Reading a minibinder interface with an L,D-transpeptidase

The target is an L,D-transpeptidase from Actinomycetota, or possibly one domain of it, and belongs to a family known for cross-linking the bacterial cell wall. The site considered here is built mostly from loops and mixes aromatic, aliphatic and charged side chains.

Target sequence: MRRYAAALLAGACSIAAPSACVAEGPAAAATLSNLTTLSRWAYPQAAAPVYAAPAAASRVIGHLRFLTAEGQAQAYLILRSYSAGGITWLRVPVPDPSNRLAGWVEAGALGEMHITREHLRINRELLRATLYRDGRAIWSAAVGVGRPSSPTPAGRFYITEKLLTTGGAFYGPFALGTSAYASARSDWPGGKVVGIHGTDAPQLVPGRPSHGCIRLRNADVTRLWSVVDVGTPIEIV

Starting minibinder, 83 residues: MKIKVFKGVEADYDPETGRIYLRVGDNPPLASGLTLKEFLEKLAEIFEAVSEAQGGKLTEEQLLALAKAMRFFKKALAERERR

The predicted pose of the binder on its target:
């Protein structure tokens, strides 16, 4: 985040001459999601380029996608905005295997902004998940996480999709796709996505039984699924 | 069975043959029809083409309709493959 903010200002006067440059500079990037009590997200309107900096001449580092691999509309968190030269830019995380990709799109590439006041915190040491709304815990449950050889990654992510499972008892009745990727093959169909799902082996929760996915007992995933929505930020510690 | 994908694009599914007949605008449908798999592959392509023609933008309503159609036909394909 700080590197991109410095890059945004690097062409004018990054840090060395703050008063004179700031007086005529573009509006500072504004925070649109604090990732805890107020966050914004949208679906794409275009498979638009994602840029390393908020300028059309900067390097393209990816593209928005309309659909997830499971066929759901792909949501994007909207982290910051930056306006210059009559163009408004939005900073979005881009789900990808590095777990670190984020960049800038022109505002018109995204549709209506949706708001969430929730965030999900997963503590891998305590093997617990807690959902907060307006900073207050409203749900908590034991989790199963990845084993040490295939760990659940730490970081900041978000819920990308909500699924009713059709693939038997292993996943339980509900699943949530996330923007997080495991380092190797996870339990998620088709690859490395870290999912949140139920289980047919509740005795392994809490624990470290998975290849990176986050397992909940079926009653707990049912409650979580009924109250969270796409775009909910996730912090995995 | 007729399914409206979005304005100007409809699909007619024949459960006996497992084929979908796609109608784009006032044009006649494709004569041979598409398998469920071929239709799913072309549905995403059609949405990208409409997005390009609209200046690279797809409305939220159109995107959600695409996602719903994709899930519906993926389920139908899975059921047909089970026989």
């Amino acid at each position: 985040m700080r590197r991109y903010a410095a890059a945004l200002l690097a062409g004018a006067c990054s840090i060395a001459a703050p008063s004179a440059c700031v007086a005529e500079g573009p509006a500072a990037a504004a925070t649109l999601s604090n990732l805890t009590t107020l966050s914004r997200w949208a679906y794409p309107q275009a498979a638009a380029p994602v840029y390393a900096a908020p300028a059309a001449a900067s390097r393209v580092i990816g593209h928005l996608r309309f659909l997830t691999a499971e066929g759901q509309a792909q949501a994007y968190l909207i982290l910051r905005s930056y306006s210059a030269g009559g163009i408004t830019w939005l900073r979005v995380p881009v789900p990808d295997p590095s777990n670190r990709l984020a960049g800038w799109v022109e505002a018109g590439a995204l549709g209506e902004m949706h708001i969430t006041r929730e965030h999900l915190r997963i503590n891998r040491e305590l093997l617990r998940a807690t959902l907060y709304r307006d900073g207050r815990a409203i749900w908590s449950a034991a989790v199963g996480v990845g084993r040490p050889s295939s760990p659940t990654p730490a970081g900041r992510f978000y819920i990308t999709e909500k699924l009713l499972t059709t693939g038997g008892a292993f996943y339980g009745p509900f699943a949530l796709g996330t923007s997080a990727y495991a380092s190797a093959r996870s339990d998620w169909p088709g690859g490395k996505v870290v999912g949140i799902h139920g289980t047919d082996a509740p005795q392994l929760v809490p624990g470290r039984p998975s290849h990176g996915c986050i397992r909940l007992r079926n009653a707990d995933v049912t409650r979580l699924w009924s109250v969270v929505d796409v775009g909910t930020p996730i912090e995995i510690v | 069975m007729k399914i409206k994908v979005f304005k100007g694009v409809e699909a007619d599914y024949d459960p006996e043959t497992g084929r979908i007949y796609l109608r784009v605008g006032d044009n006649p449908p494709l004569a041979s029809g598409l398998t469920l798999k071929e239709f799913l592959e072309k549905l995403a392509e059609i949405f990208e083409a409409v997005s390009e023609a609209q200046g690279g933008k797809l409305t939220e309503e159109q995107l959600l309709a695409l996602a719903k159609a994709m899930r519906f036909f993926k389920k139908a394909l899975a059921e047909r493959e089970r026989r």

All structures and outcomes below are predictions from a model, and none has been checked by experiment.

The starting binder meets the target through its second helix and the loop before it. In that loop, binder Leu58 forms a backbone-to-backbone hydrogen bond with target Gln45. On the helix, binder Leu63 sits among target Tyr43, Pro44, Phe66 and Ala73, and later turns reach target Leu67, Glu70 and Gln72. Each variant is made from the best design so far, called the baseline, and is compared with it. Substitutions carry forward only when a variant becomes the new baseline.

The first variant is S51W+A67V. Binder Ser51, in the first helix, grazes target Gln45 and Phe66, while binder Ala67, in the second, rests against target Gln72 and Ala73. The modelled interface deteriorates. The variant cannot be placed reliably on the target, so there are no new contacts to interpret. Both substitutions add bulk and may cause crowding, but their effects cannot be separated.

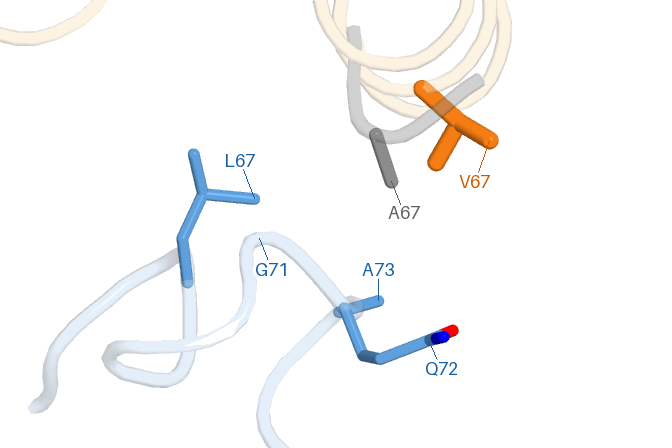
A67V is overlaid on the baseline pose near target Leu67, Gly71, Gln72 and Ala73, with the old side chain gray, the new one orange and target residues blue. Each close-up shows one of several predicted models, with close polar atoms joined by dashes; the text goes by what most predictions agree on, which may be fewer bonds.

A44E changes a first-helix alanine that has no consistent contact with the target. The modelled interface improves greatly, and this variant becomes the baseline. Binder Glu44 lies against target Arg65 and Phe66, forms a salt bridge with that arginine, and hydrogen-bonds to the backbone of target Phe66 and Leu67. A carboxylate suits the exposed backbone NH groups of a loop, and it probably anchors the first helix here. Binder Leu43 now meets target Leu67, and binder Phe47 meets target Phe66 and Leu67, although binder Leu66 and Ala67 give up packing on the second helix.

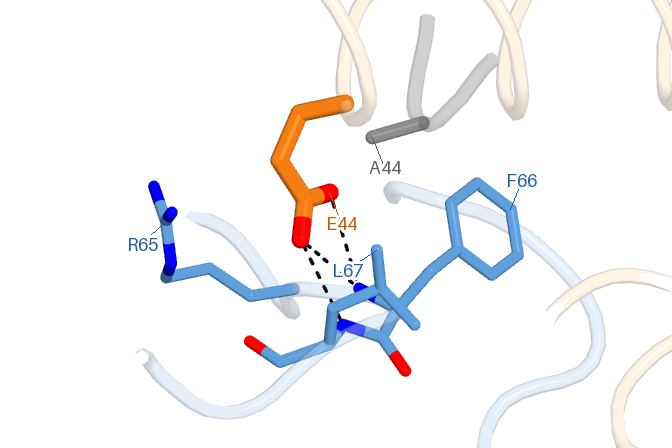
A44E is shown with target Arg65, Phe66 and Leu67, the old binder overlaid on the new pose.

In L58Y+A67N, the loop leucine being replaced bonds to the target Gln45 backbone and leans on target Phe66, while the alanine only brushes target Leu67, Gly71 and Ala73. The result is a large deterioration of the modelled interface. Binder Tyr58 keeps the leucine's contacts, Asn67 meets target Gln72, and binder Lys74 gains a hydrogen bond to the target Glu70 backbone. However, binder Leu63 parts from target Ala73, and binder Arg71 from target Gly71. The second helix may be shifted, though neither substitution can be blamed individually.

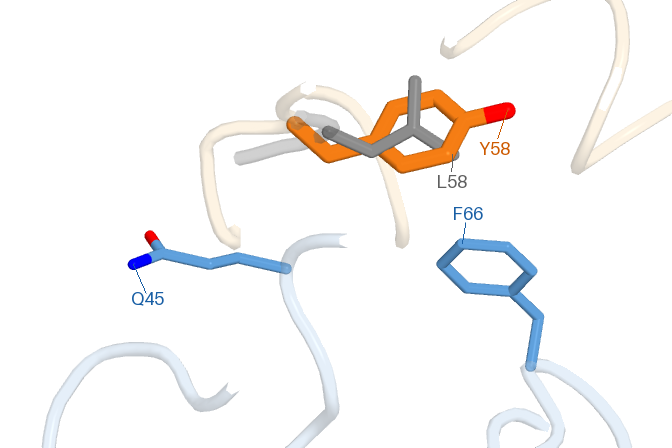
L58Y is shown with target Gln45 and Phe66.

E44R reverses the charge of the binder residue that engages target Arg65 and the backbone of target Phe66 and Leu67. The modelled interface deteriorates sharply. Binder Arg44 finds no lasting partner, and binder Leu43 and Phe47 lose their packing against target Leu67. Arginine cannot accept hydrogen bonds as a carboxylate does, and target Arg65 probably repels it. Since neither alanine nor arginine matches glutamate, the acidic group appears to be what counts.

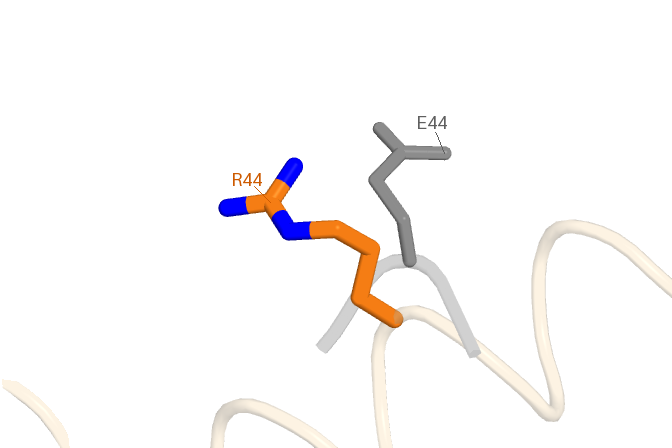
E44R is shown with the old binder overlaid on the new pose and no target residue near enough to draw.

M70V shortens a second-helix methionine that makes no regular target contact in this baseline. The modelled interface is essentially unchanged, and methionine stays. Binder Val70 touches target Leu67, but binder Arg71 loses its hydrogen bonds to target Gln72 and the target Gly71 backbone. The gain and the losses may cancel.

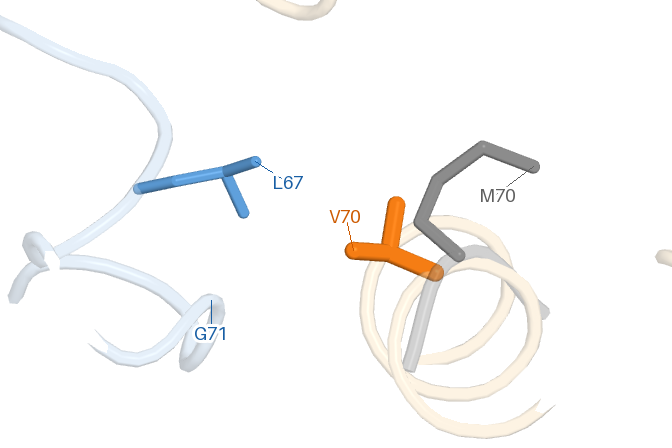
M70V is shown with target Leu67 and Gly71.

A67R puts a long, charged side chain where the binder's alanine lightly touches target Leu67, Gly71 and Ala73. Here the modelled interface deteriorates severely, and no dependable binding arrangement emerges. The likely reason is limited room between the helix and the target loop. That would also fit the variants containing valine and asparagine here, although only arginine is tested alone.

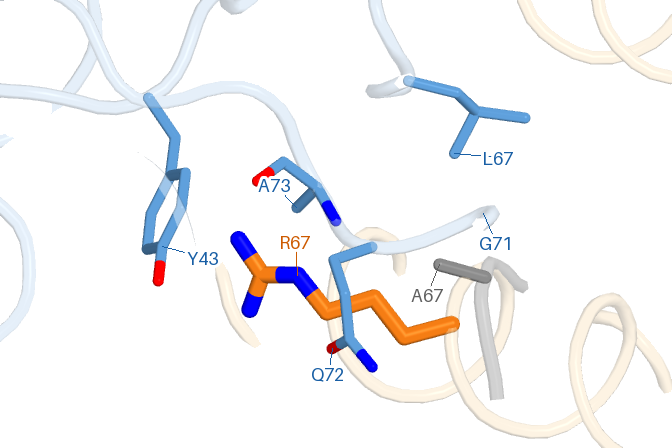
A67R is overlaid on the baseline pose among target Tyr43, Leu67, Gly71, Gln72 and Ala73.

S51A removes the hydroxyl from the first-helix serine that skims target Gln45 and Phe66. The modelled interface improves, and the substitution joins A44E in the baseline. Binder Ala51 makes only glancing contact with target Phe66, but binder Glu48 now settles against that ring. Alanine favors a helix more than serine does and offers a nonpolar surface to an aromatic neighbor; either property could contribute.

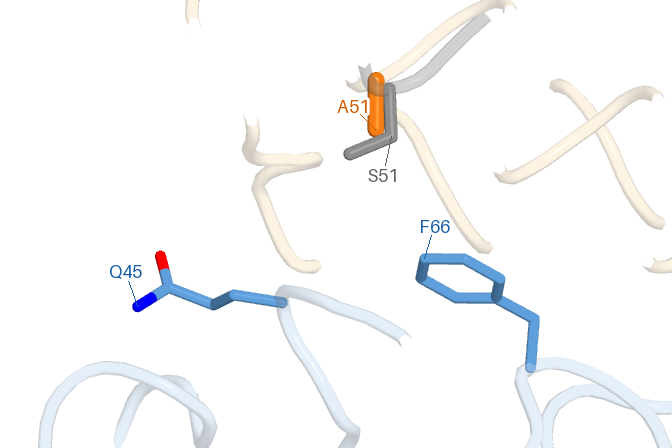
S51A is shown with target Gln45 and Phe66.

L63W enlarges the second-helix leucine nestled among target Tyr43, Pro44, Phe66 and Ala73. A steep deterioration of the modelled interface follows, leaving the binder's placement uncertain. Tryptophan is hydrophobic too, but its rigid double ring is probably too large for a hollow that accommodates leucine.

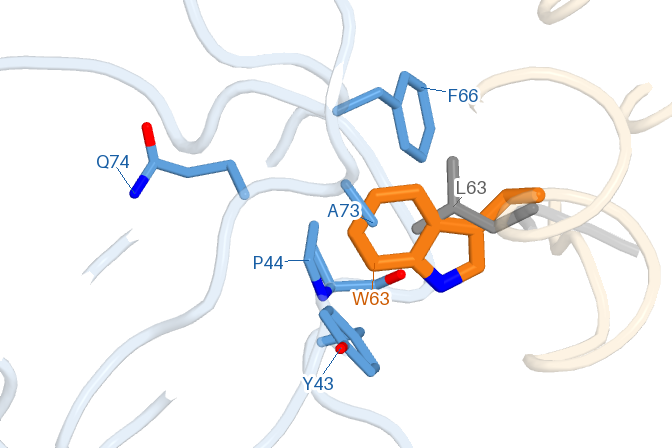
L63W is shown with target Tyr43, Pro44, Phe66, Ala73 and Gln74.

F47V replaces the first-helix ring that lies against target Phe66 and Leu67. The modelled interface holds about level, so the baseline keeps phenylalanine. Binder Val47 reaches both of the same partners and binder Ala51 closes onto target Phe66, while the salt bridge between binder Glu44 and target Arg65 is lost. This patch seems to accept a smaller nonpolar group as readily as an aromatic one.

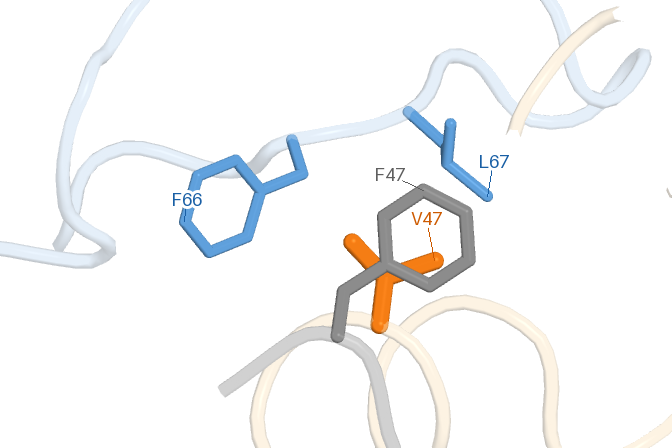
F47V is shown with target Phe66 and Leu67.

L43A trims a first-helix leucine that rests on target Leu67. This improves the modelled interface, giving a baseline of L43A+A44E+S51A. Binder Ala43 scarcely reaches target Leu67, and binder Glu48 no longer lies on target Phe66. The contacts do not explain the gain, since they only diminish.

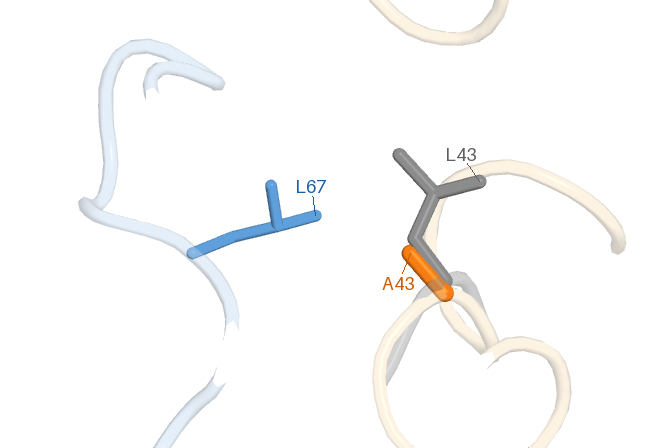
L43A is shown with target Leu67.

E60Y alters the beginning of the second helix, where binder Glu60 lies against target Tyr43, hydrogen-bonds to target His114 and sits near the like charge of target Glu112. With tyrosine, the modelled interface deteriorates. Binder Tyr60 keeps the contact with target Tyr43 but lacks the bond to the histidine. That bond may be worth more than relief from charge repulsion.

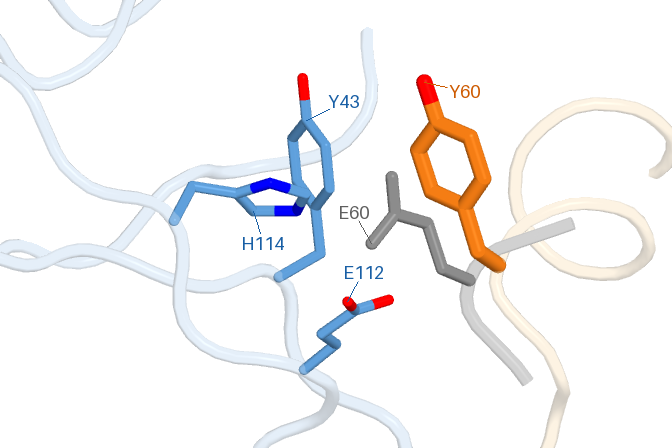
E60Y is shown with target Tyr43, Glu112 and His114.

E60W replaces the same glutamate, beside target Tyr43, Glu112 and His114, with a larger ring system. The modelled interface deteriorates greatly. Binder Trp60 touches target Tyr43 and donates a hydrogen bond to target Glu112, yet the bond to target His114 is again missing. The new bond apparently cannot compensate, and the extra bulk may add to the cost.

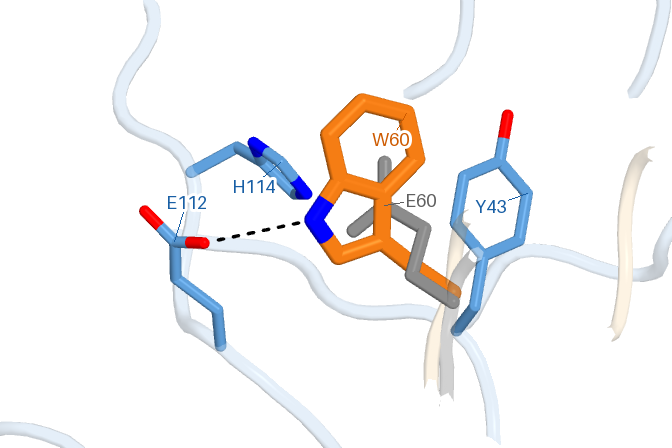
E60W is shown with target Tyr43, Glu112 and His114.

F47V+E48I changes neighbors on the first helix: binder Phe47 contacts target Phe66 and Leu67, and binder Glu48 contacts target Ala47. The modelled interface improves, and both substitutions enter the baseline. Binder Val47 keeps the ring's partners, while Ile48 spans target Ala47 and Phe66. Binder Ala51 gains packing against target Phe66, and binder Ala67 against target Gln72 and Ala73, although binder Arg71 leaves target Gly71. A more continuous nonpolar face around target Phe66 is a plausible cause. The neutral result for F47V alone points toward the isoleucine, but that test used a different baseline, so the credit stays with the pair.

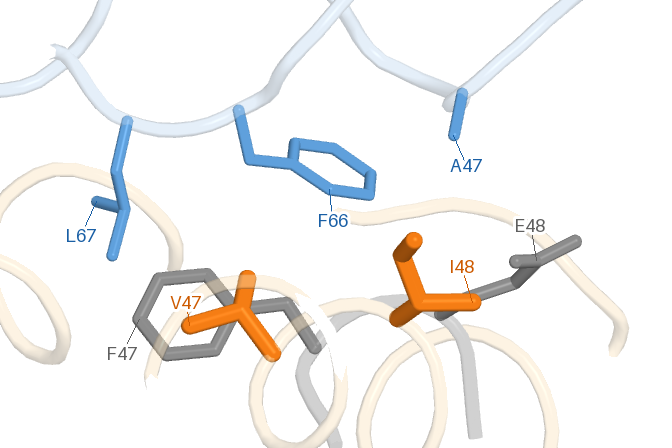
F47V+E48I is shown with target Ala47, Phe66 and Leu67.

L63R introduces a charge where the binder's leucine contacts target Tyr43, Pro44, Phe66 and Ala73. The deterioration of the modelled interface is large, and no trustworthy pose is found. Arginine is both longer than leucine and costly to remove from water, so it probably suits this nonpolar hollow in neither shape nor chemistry.

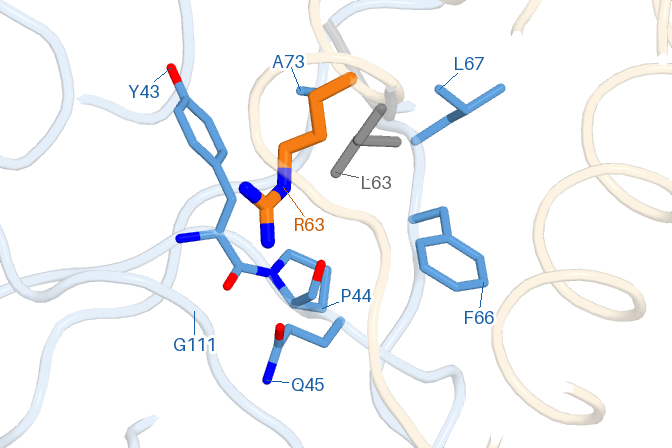
L63R is overlaid on the baseline pose among target residues including Tyr43, Pro44, Phe66 and Ala73.

A43M+E60F changes both helices. Binder Ala43 just brushes target Leu67, and binder Glu60 contacts target Tyr43 and His114 near target Glu112. The modelled interface deteriorates by a wide margin. Binder Met43 only grazes target Leu67, Ala69 and Gly71, and binder Phe60 meets target Tyr43 without bonding to target His114. Binder Leu63 and Leu64 lose target Tyr43, and binder Ala67 loses target Gln72. The result resembles those for the other aromatics at binder position 60, but methionine may share responsibility.

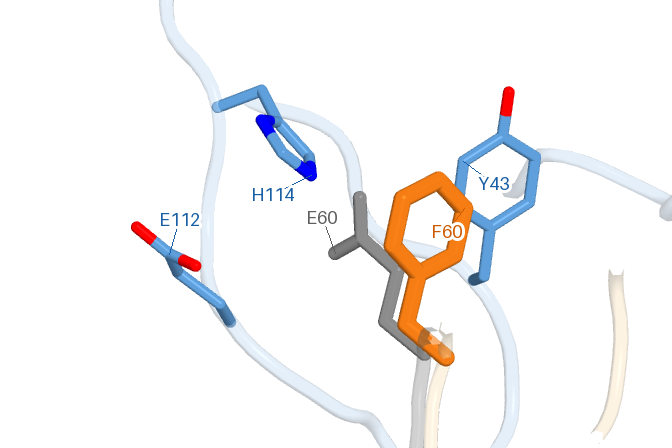
E60F is shown with target Tyr43, Glu112 and His114.

The best design overall carries L43A+A44E+F47V+E48I+S51A, and its modelled interface is confidently predicted and greatly improved over the start.

Final sequence: MKIKVFKGVEADYDPETGRIYLRVGDNPPLASGLTLKEFLEKAEEIVIAVAEAQGGKLTEEQLLALAKAMRFFKKALAERERR

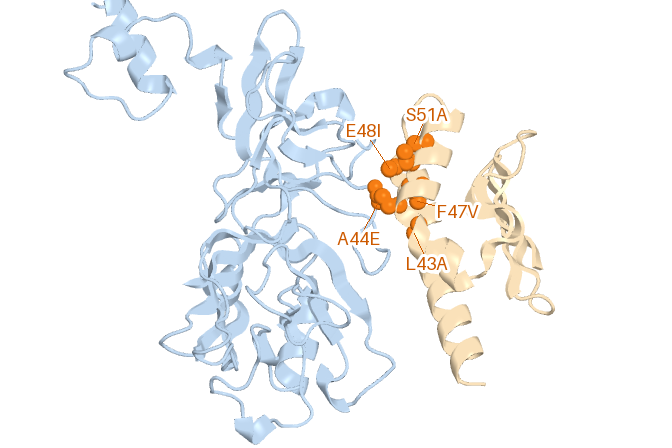
The whole final complex is shown with the target pale blue, the binder pale orange and the side chains that differ from the start as orange spheres.

The predictions favor a binder that surrounds target Phe66 with nonpolar side chains and secures the edges with hydrogen bonds. On the first helix, they favor glutamate at binder position 44, bonded to the backbone of target Phe66 and Leu67. Those bonds persist in the final design while the salt bridge to target Arg65 does not, which suggests they matter more. Binder Val47 and Ile48 together supply the nonpolar face, with alanine preferred at binder positions 43 and 51.

In the loop and second helix, the favored arrangement keeps the backbone of binder Leu58 paired with target Gln45, binder Glu60 bonded to target His114, binder Leu63 in its hollow, and a small alanine at binder position 67. On the binder, the predictions argue against arginine at 44, aromatic rings at 60, oversized or charged side chains at 63, and added bulk at 67.